Q: The target is a lipocalin/cytosolic fatty-acid binding domain-containing protein from Roseobacteraceae.

Target sequence: MKLRVSLFSLLLLAACATAPTGPGYRDTGQPLSVTTRSDHARLSGDWVLRAATPPTPDMAGLVAVGFHPGETDTFTFTRRVCDAGGACETRRITRPATVLGPNRWRLSGPSGALELWVVWVDEGYRTAAIGTPDGSFGWVLDRAASGGGDRITAAREILEFNGYDEGALRMRPEGDNT

Starting minibinder: SAAEIRAQLRRMRNRYIRQSSSPEKVSIIRSFLDEFLEEVDAADEEENAEQLEQLRERLQRLEQLLDRFVSRQRQQ

A model of the two together, with the target as the first chain:
């Protein structure tokens, strides 16, 4: 019956809280679907961000997401980060992912966990809709920086069907001029 | 019932594919309806009546989504 053990246990339990599950861009009373397409070899590689909810600070300037399946699945986030002087650089960070199930991953981050669900991917693996249960982010990804208007619109509509607020996913300018 | 949901999905597939103006839109519609049907089949196989009722309610929203998708104009 020693009190000192309970104090450390309380601190560790508090660290399990998912504090960064903040305000969402979706109605969490709606279910969130996961695509049944599980060909991870075809999902791999680089994807350009075509539409997104407003980013958290650690994802500010996000322009691309890479998926690399393997013994440990990893995700690479490419950001364009500009300093106060107006100089910009491309910053790339690779994070290991814990598999939660087919097309579902959890990544650790400075602002808390990122839970990535592939809600939809088109038959040709050219466009993907990415969501998360708490709605803290949503992405439309495409293999190219431009084109594919039908697929991009479908991906946004599918996220809205899954509870994302209308207009929450802001379209990125097409092309590589950003 | 699952049978009723499947019948509605077949009618929707036929209607929206007929309304679609491009092979790409047809492919997208077919793909999404097939994935929805897989959820229905899984719920039916598990005899999950509550999930089947939720899927039935979502079917109306799916129809609204497809109406918007086939009617949207592409602006650059």
């Amino acid at each position: 019956m020693k009190l000192r053990v309970s104090l450390f246990s309380l601190l560790l339990l508090a660290a399990c809280a998912t504090a960064p599950t903040g305000p969402g861009y979706r109605d969490t009373g709606q279910p969130l679907s996961v695509t049944t397409r599980s060909d991870h070899a075809r999902l791999s590689g680089d994807w350009v961000l075509r539409a997104a909810t407003p980013p958290t600070p650690d994802m500010a300037g996000l322009v691309a997401v890479g998926f690399h399946p393997g013994e440990t699945d990893t995700f690479t986030f490419t950001r364009r980060v500009c300093d106060a002087g107006g100089a910009c650089e491309t910053r790339r960070i690779t994070r290991p992912a814990t598999v939660l199930g087919p097309n579902r991953w959890r990544l650790s981050g400075p602002s808390g966990a990122l839970e990535l669900w592939v809600v939809w991917v088109d038959e040709g693996y050219r466009t993907a809709a990415i969501g998360t249960p708490d709605g803290s982010f949503g992405w439309v990804l495409d293999r190219a920086a431009s084109g594919g208007g039908d697929r991009i619109t479908a991906a946004r509509e599918i996220l809205e069907f899954n509870g994302y607020d209308e207009g929450a996913l802001r379209m990125r300018p097409e092309g590589d001029n950003t | 019932s699952a049978a009723e949901i499947r019948a509605q999905l077949r009618r929707m597939r036929n209607r929206y594919i007929r309304q679609s103006s491009s092979p790409e839109k047809v492919s997208i519609i077919r793909s999404f309806l097939d994935e929805f049907l897989e959820e229905v089949d899984a719920a039916d196989e598990e005899e999950n009546a509550e999930q089947l009722e939720q899927l039935r309610e979502r079917l109306q929203r799916l129809e609204q989504l497809l109406d918007r998708f086939v009617s949207r104009q592409r602006q650059q």

All structures and binding changes here are computed predictions, not measurements.

Is leucine in place of the binder's Glu38 beneficial, detrimental or neutral?

A: Neutral, by prediction. Glu38, in helix 2, hydrogen-bonds to target Thr36 and rests against it. Leucine keeps the packing without the bond, suggesting the bond matters little. The starting design remains the running best.

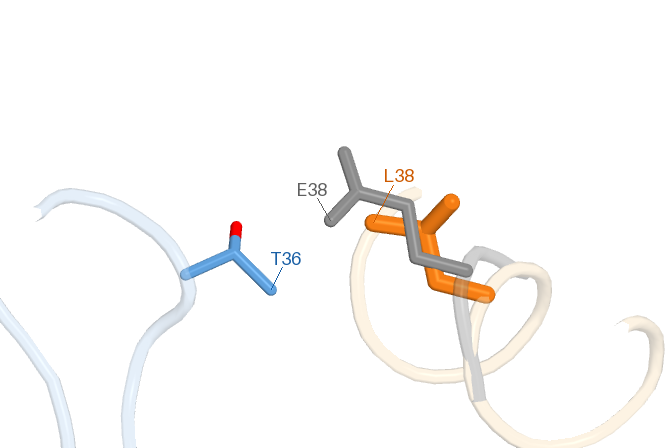
Leucine (orange) in place of Glu38 (gray), with target Thr36 (blue). These views use one predicted model apiece and draw its polar contacts as dashes; the text goes by what most predictions agree on, which may be fewer bonds.

Q: With isoleucine in place of Arg74, does the binder hold on any differently?

A: Not really; the predicted hold is the same. This loop arginine has no stable partner. Isoleucine reaches target Gly149 and Asp150 without apparent benefit and is not kept.

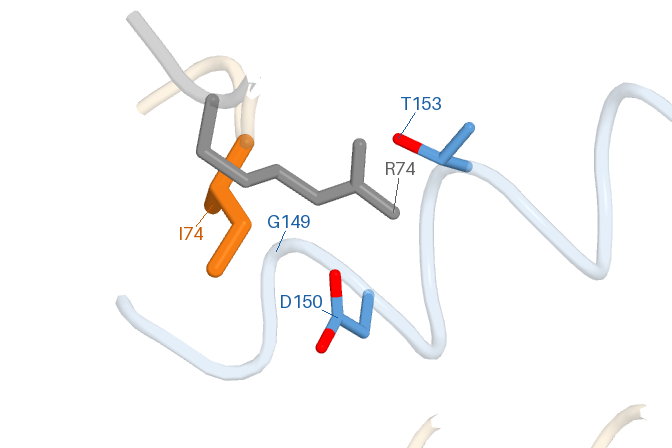
Isoleucine in place of Arg74, with target Gly149, Asp150 and Thr153.

Q: Would binding be weaker or stronger with leucine in place of Ser22, methionine in place of Phe32, tyrosine in place of Arg61 and tryptophan in place of Phe69?

A: Much weaker, the prediction says. Originally, Ser22 grazes target Asp150, Phe32 meets target Ile158 and Phe161, Arg61 hydrogen-bonds to target Gln30 and the Phe161 backbone, and Phe69 covers target Ala154. The new design cannot be placed reliably, and no single substitution can be blamed.

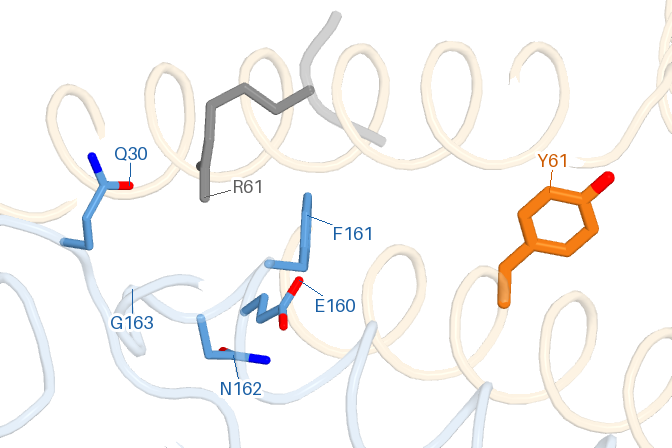
Tyrosine in place of Arg61, with target Gln30, Phe161 and Asn162.

Q: How would you label tyrosine in place of Leu62?

A: Detrimental, as modelled. Leu62, in helix 3, lies against target Phe161. With tyrosine the binding arrangement is uncertain; perhaps its polar hydroxyl suits this hydrophobic spot poorly.

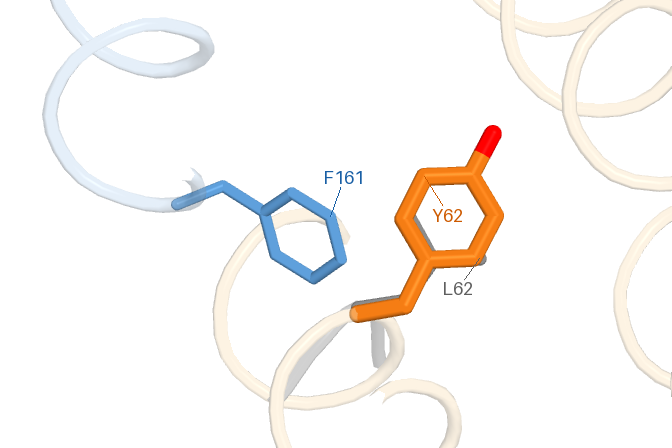
Tyrosine in place of Leu62, with target Phe161.

Q: Does isoleucine in place of Glu24 change the binder's hold?

A: Yes, it is predicted to lose much of its hold. Glu24, in helix 2, touches target Asp150 and forms a salt bridge with target Arg151. The new contacts are unclear, but isoleucine cannot pair with a charge, which may explain the loss.

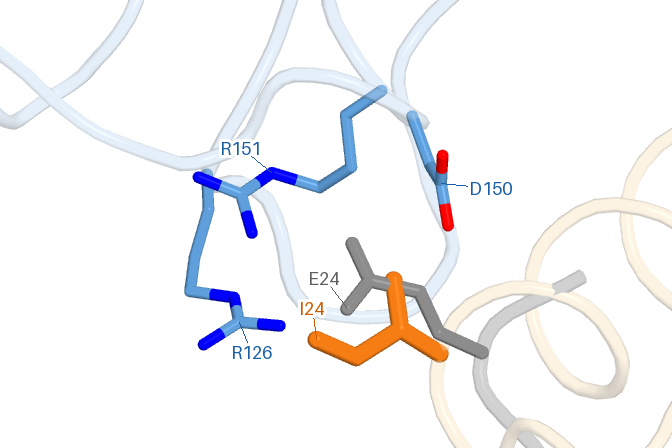
Isoleucine in place of Glu24, with target Arg126, Asp150 and Arg151.

Q: Would valine in place of Arg68 bind weaker than the running best, or stronger?

A: Weaker is the expectation. Arg68, in helix 3, forms a salt bridge with target Glu157. Short, uncharged valine presumably forfeits that attraction, though no dependable structure emerges to show it.

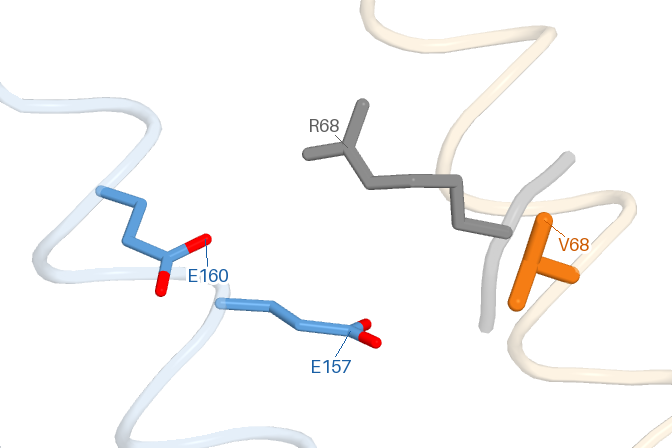
Valine in place of Arg68, with target Glu157 and Glu160.

Q: Which label fits lysine in place of Arg74?

A: Neutral, as computed. Both are positive, and neither engages the target consistently from this loop. The starting design is still the running best.

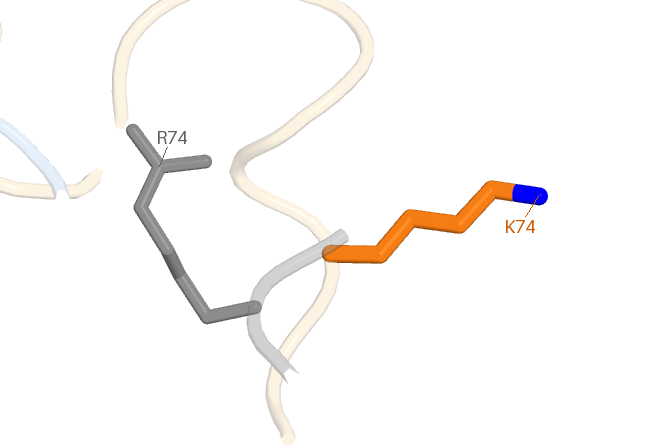
Lysine in place of Arg74, with no target residue near enough to draw.

Q: If we put phenylalanine in place of Leu62, does the hold change?

A: Yes, it is predicted to hold far better, and this becomes the running best. Like leucine, phenylalanine sits against target Phe161. Its ring may fit that aromatic neighbour more fully, and the contrast with tyrosine points to the hydroxyl as the earlier problem.

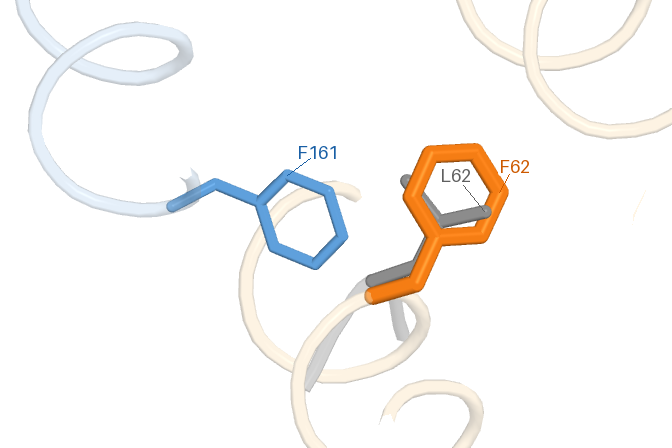
Phenylalanine in place of Leu62, with target Phe161.

Q: Is binding weaker or stronger with arginine in place of Glu24, valine in place of Phe32, threonine in place of Glu35 and leucine in place of Arg61?

A: Far weaker, by prediction, with no trustworthy placement. The design gives up the acids that pair with target Arg151 and Arg37, a ring against target Trp120, Ala154 and Ile158, and Arg61's hydrogen-bonding group. Any of these could contribute.

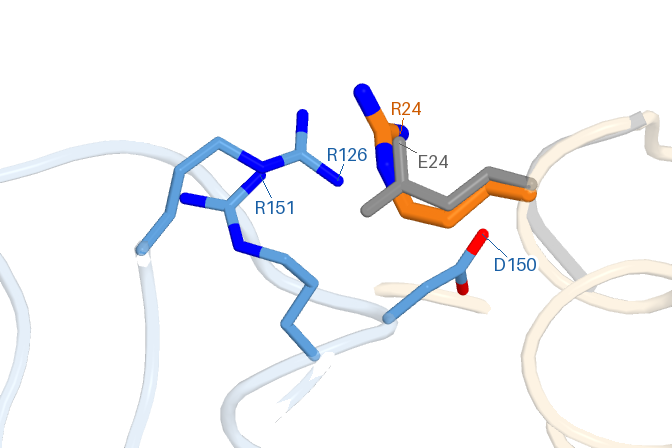
Arginine in place of Glu24, with target Arg126, Asp150 and Arg151.

Q: Is aspartate in place of Glu35 beneficial, detrimental or neutral?

A: Beneficial in the prediction, so it joins Phe62 in the running best. From helix 2, either acid hydrogen-bonds to target Thr35 and the Thr36 backbone and pairs with target Arg37, so local contacts do not explain the gain.

The shorter side chain may let the helix settle differently. Binder Glu24 and Arg30 gain salt bridges to target Arg126 and Glu123, respectively, although binder Ser31 and Glu38 lose hydrogen bonds and binder Asp34 nears the like charge of Glu123.

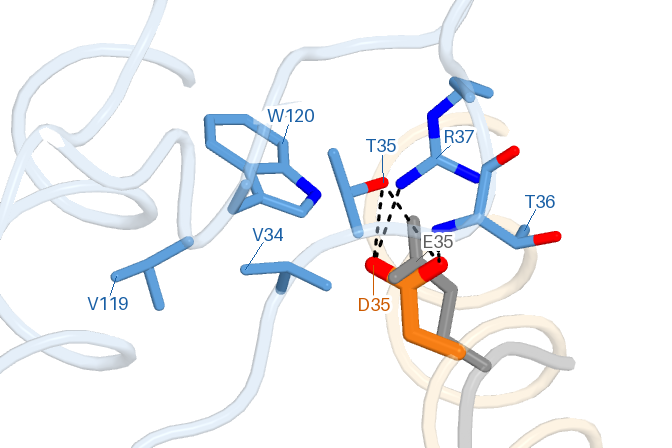
Aspartate in place of Glu35, with target Thr35, Thr36 and Arg37.

Q: Does the hold differ with valine in place of Leu33, glutamate in place of Asp34, methionine in place of Phe69 and valine in place of Gln73?

A: Yes, the modelled hold is better, and all four enter the running best. Val33, like leucine, makes no lasting contact. The longer Glu34 reaches target Thr36 and forms a salt bridge with target Arg37, while staying near target Glu123. Met69 only brushes target Ala154, where phenylalanine packed, and Val73 now skims target Asp150. Binder Gln75 also gains packing with target Gly149 and hydrogen bonds from its backbone to Asp150. The credit cannot be divided among the substitutions.

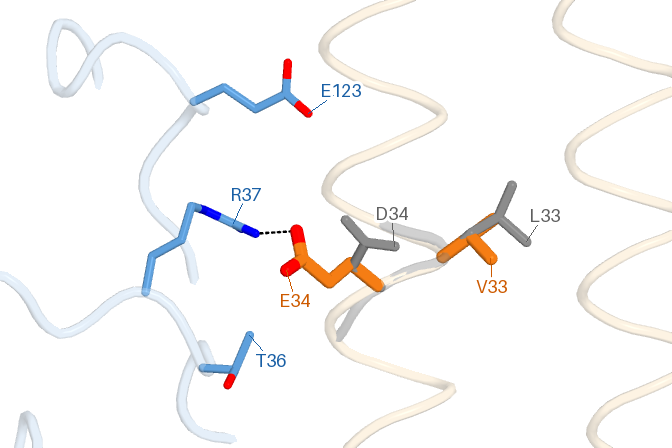
Glutamate in place of Asp34 and valine in place of Leu33, with target Thr36, Arg37 and Glu123.

Q: Would leucine in place of Ser22, alone, bind weaker or stronger?

A: Much weaker, as predicted, and its position on the target is unresolved. Serine's faint contact with target Asp150 does not explain this; the loop may need a small or polar residue. This substitution could also have hurt the earlier design containing it.

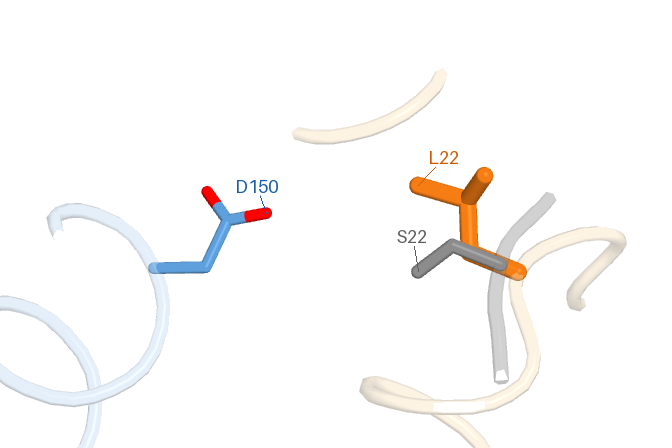
Leucine in place of Ser22, with target Asp150.

Q: What label does glutamate in place of Ala3 get?

A: Neutral, according to the prediction. This helix 1 position has no persistent target contact with either residue, and alanine stays.

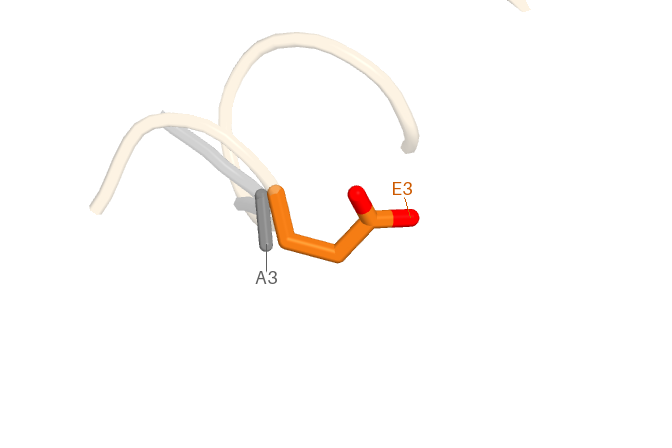
Glutamate in place of Ala3, with no target residue near enough to draw.

Q: Does the binder hold differently with glutamate in place of Lys25, lysine in place of Arg30, tryptophan in place of Phe62 and methionine in place of Leu65?

A: Yes, its predicted hold drops sharply. In the running best, Lys25 lies against target Asp150, Arg30 pairs with target Glu123, and Phe62 and Leu65 both meet target Phe161. Glutamate might repel Asp150 and tryptophan might be too bulky, but neither is isolated and the new geometry is uncertain.

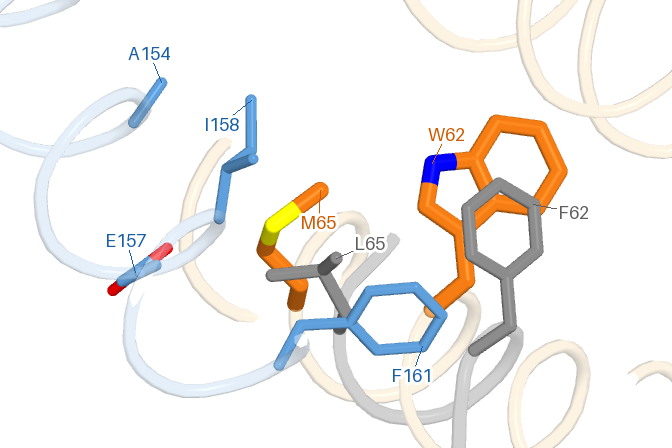
Methionine in place of Leu65 and tryptophan in place of Phe62, with target Glu157, Ile158 and Phe161.

Q: Would binding be weaker or stronger with leucine in place of each of Ile28, Arg61 and Phe62, plus valine in place of Gln76?

A: Far weaker is expected, with no reliable arrangement. Beforehand, Ile28 nestles among target Trp120, Asp150, Arg151 and Ala154, Arg61 and Phe62 engage target Phe161, and Gln76 shares a backbone hydrogen bond with target Gly149. Undoing the favorable Phe62 plausibly contributes, but the others may too.

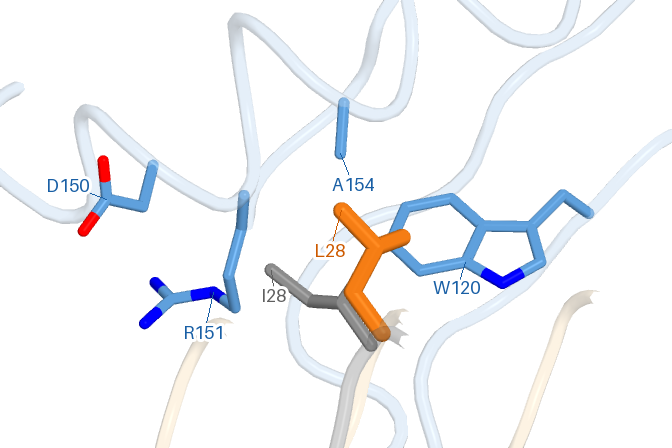
Leucine in place of Ile28, with target Trp120, Asp150, Arg151 and Ala154.

Q: Which design is best overall?

A: The one carrying Val33, Glu34, Asp35, Phe62, Met69 and Val73, which has a confidently modelled interface and is predicted to bind far better than the start.

Its sequence: SAAEIRAQLRRMRNRYIRQSSSPEKVSIIRSFVEDFLEEVDAADEEENAEQLEQLRERLQRFEQLLDRMVSRVRQQ

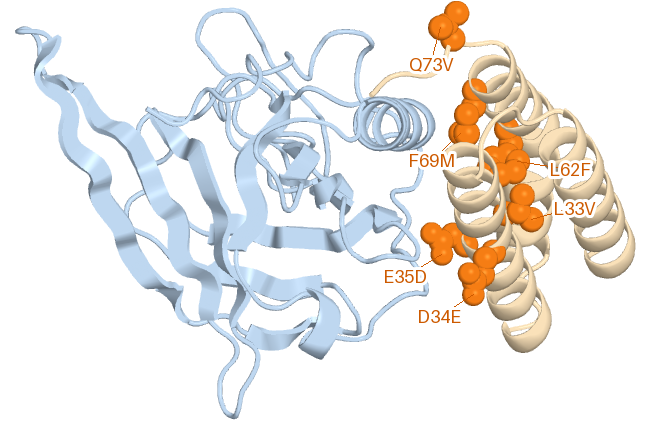
The final complex, with the target pale blue, the binder pale orange and the substituted side chains as orange spheres.

Q: What does this target want from a binder?

A: The predictions favor a hydrophobic centre bordered by complementary charges. In helix 3, binder Phe62 is the clearest gain, meeting target Phe161 alongside binder Arg61 and Leu65. In helix 2, the nonpolar Ile28 and Phe32 cover target Trp120 and Ala154.

Around that centre, they favor an acid at binder position 24 for target Arg126 and Arg151, and aspartate over glutamate at 35 for target Thr35 and Arg37. Binder Glu34 also pairs with Arg37, though its support comes only from a combined change. Arginine is preferred to valine at 68, even though its salt bridge is absent from the final interface.

They argue against leucine at 22, isoleucine at 24 and tyrosine at 62, and show little to gain from the substitutions at 3, 38 and 74.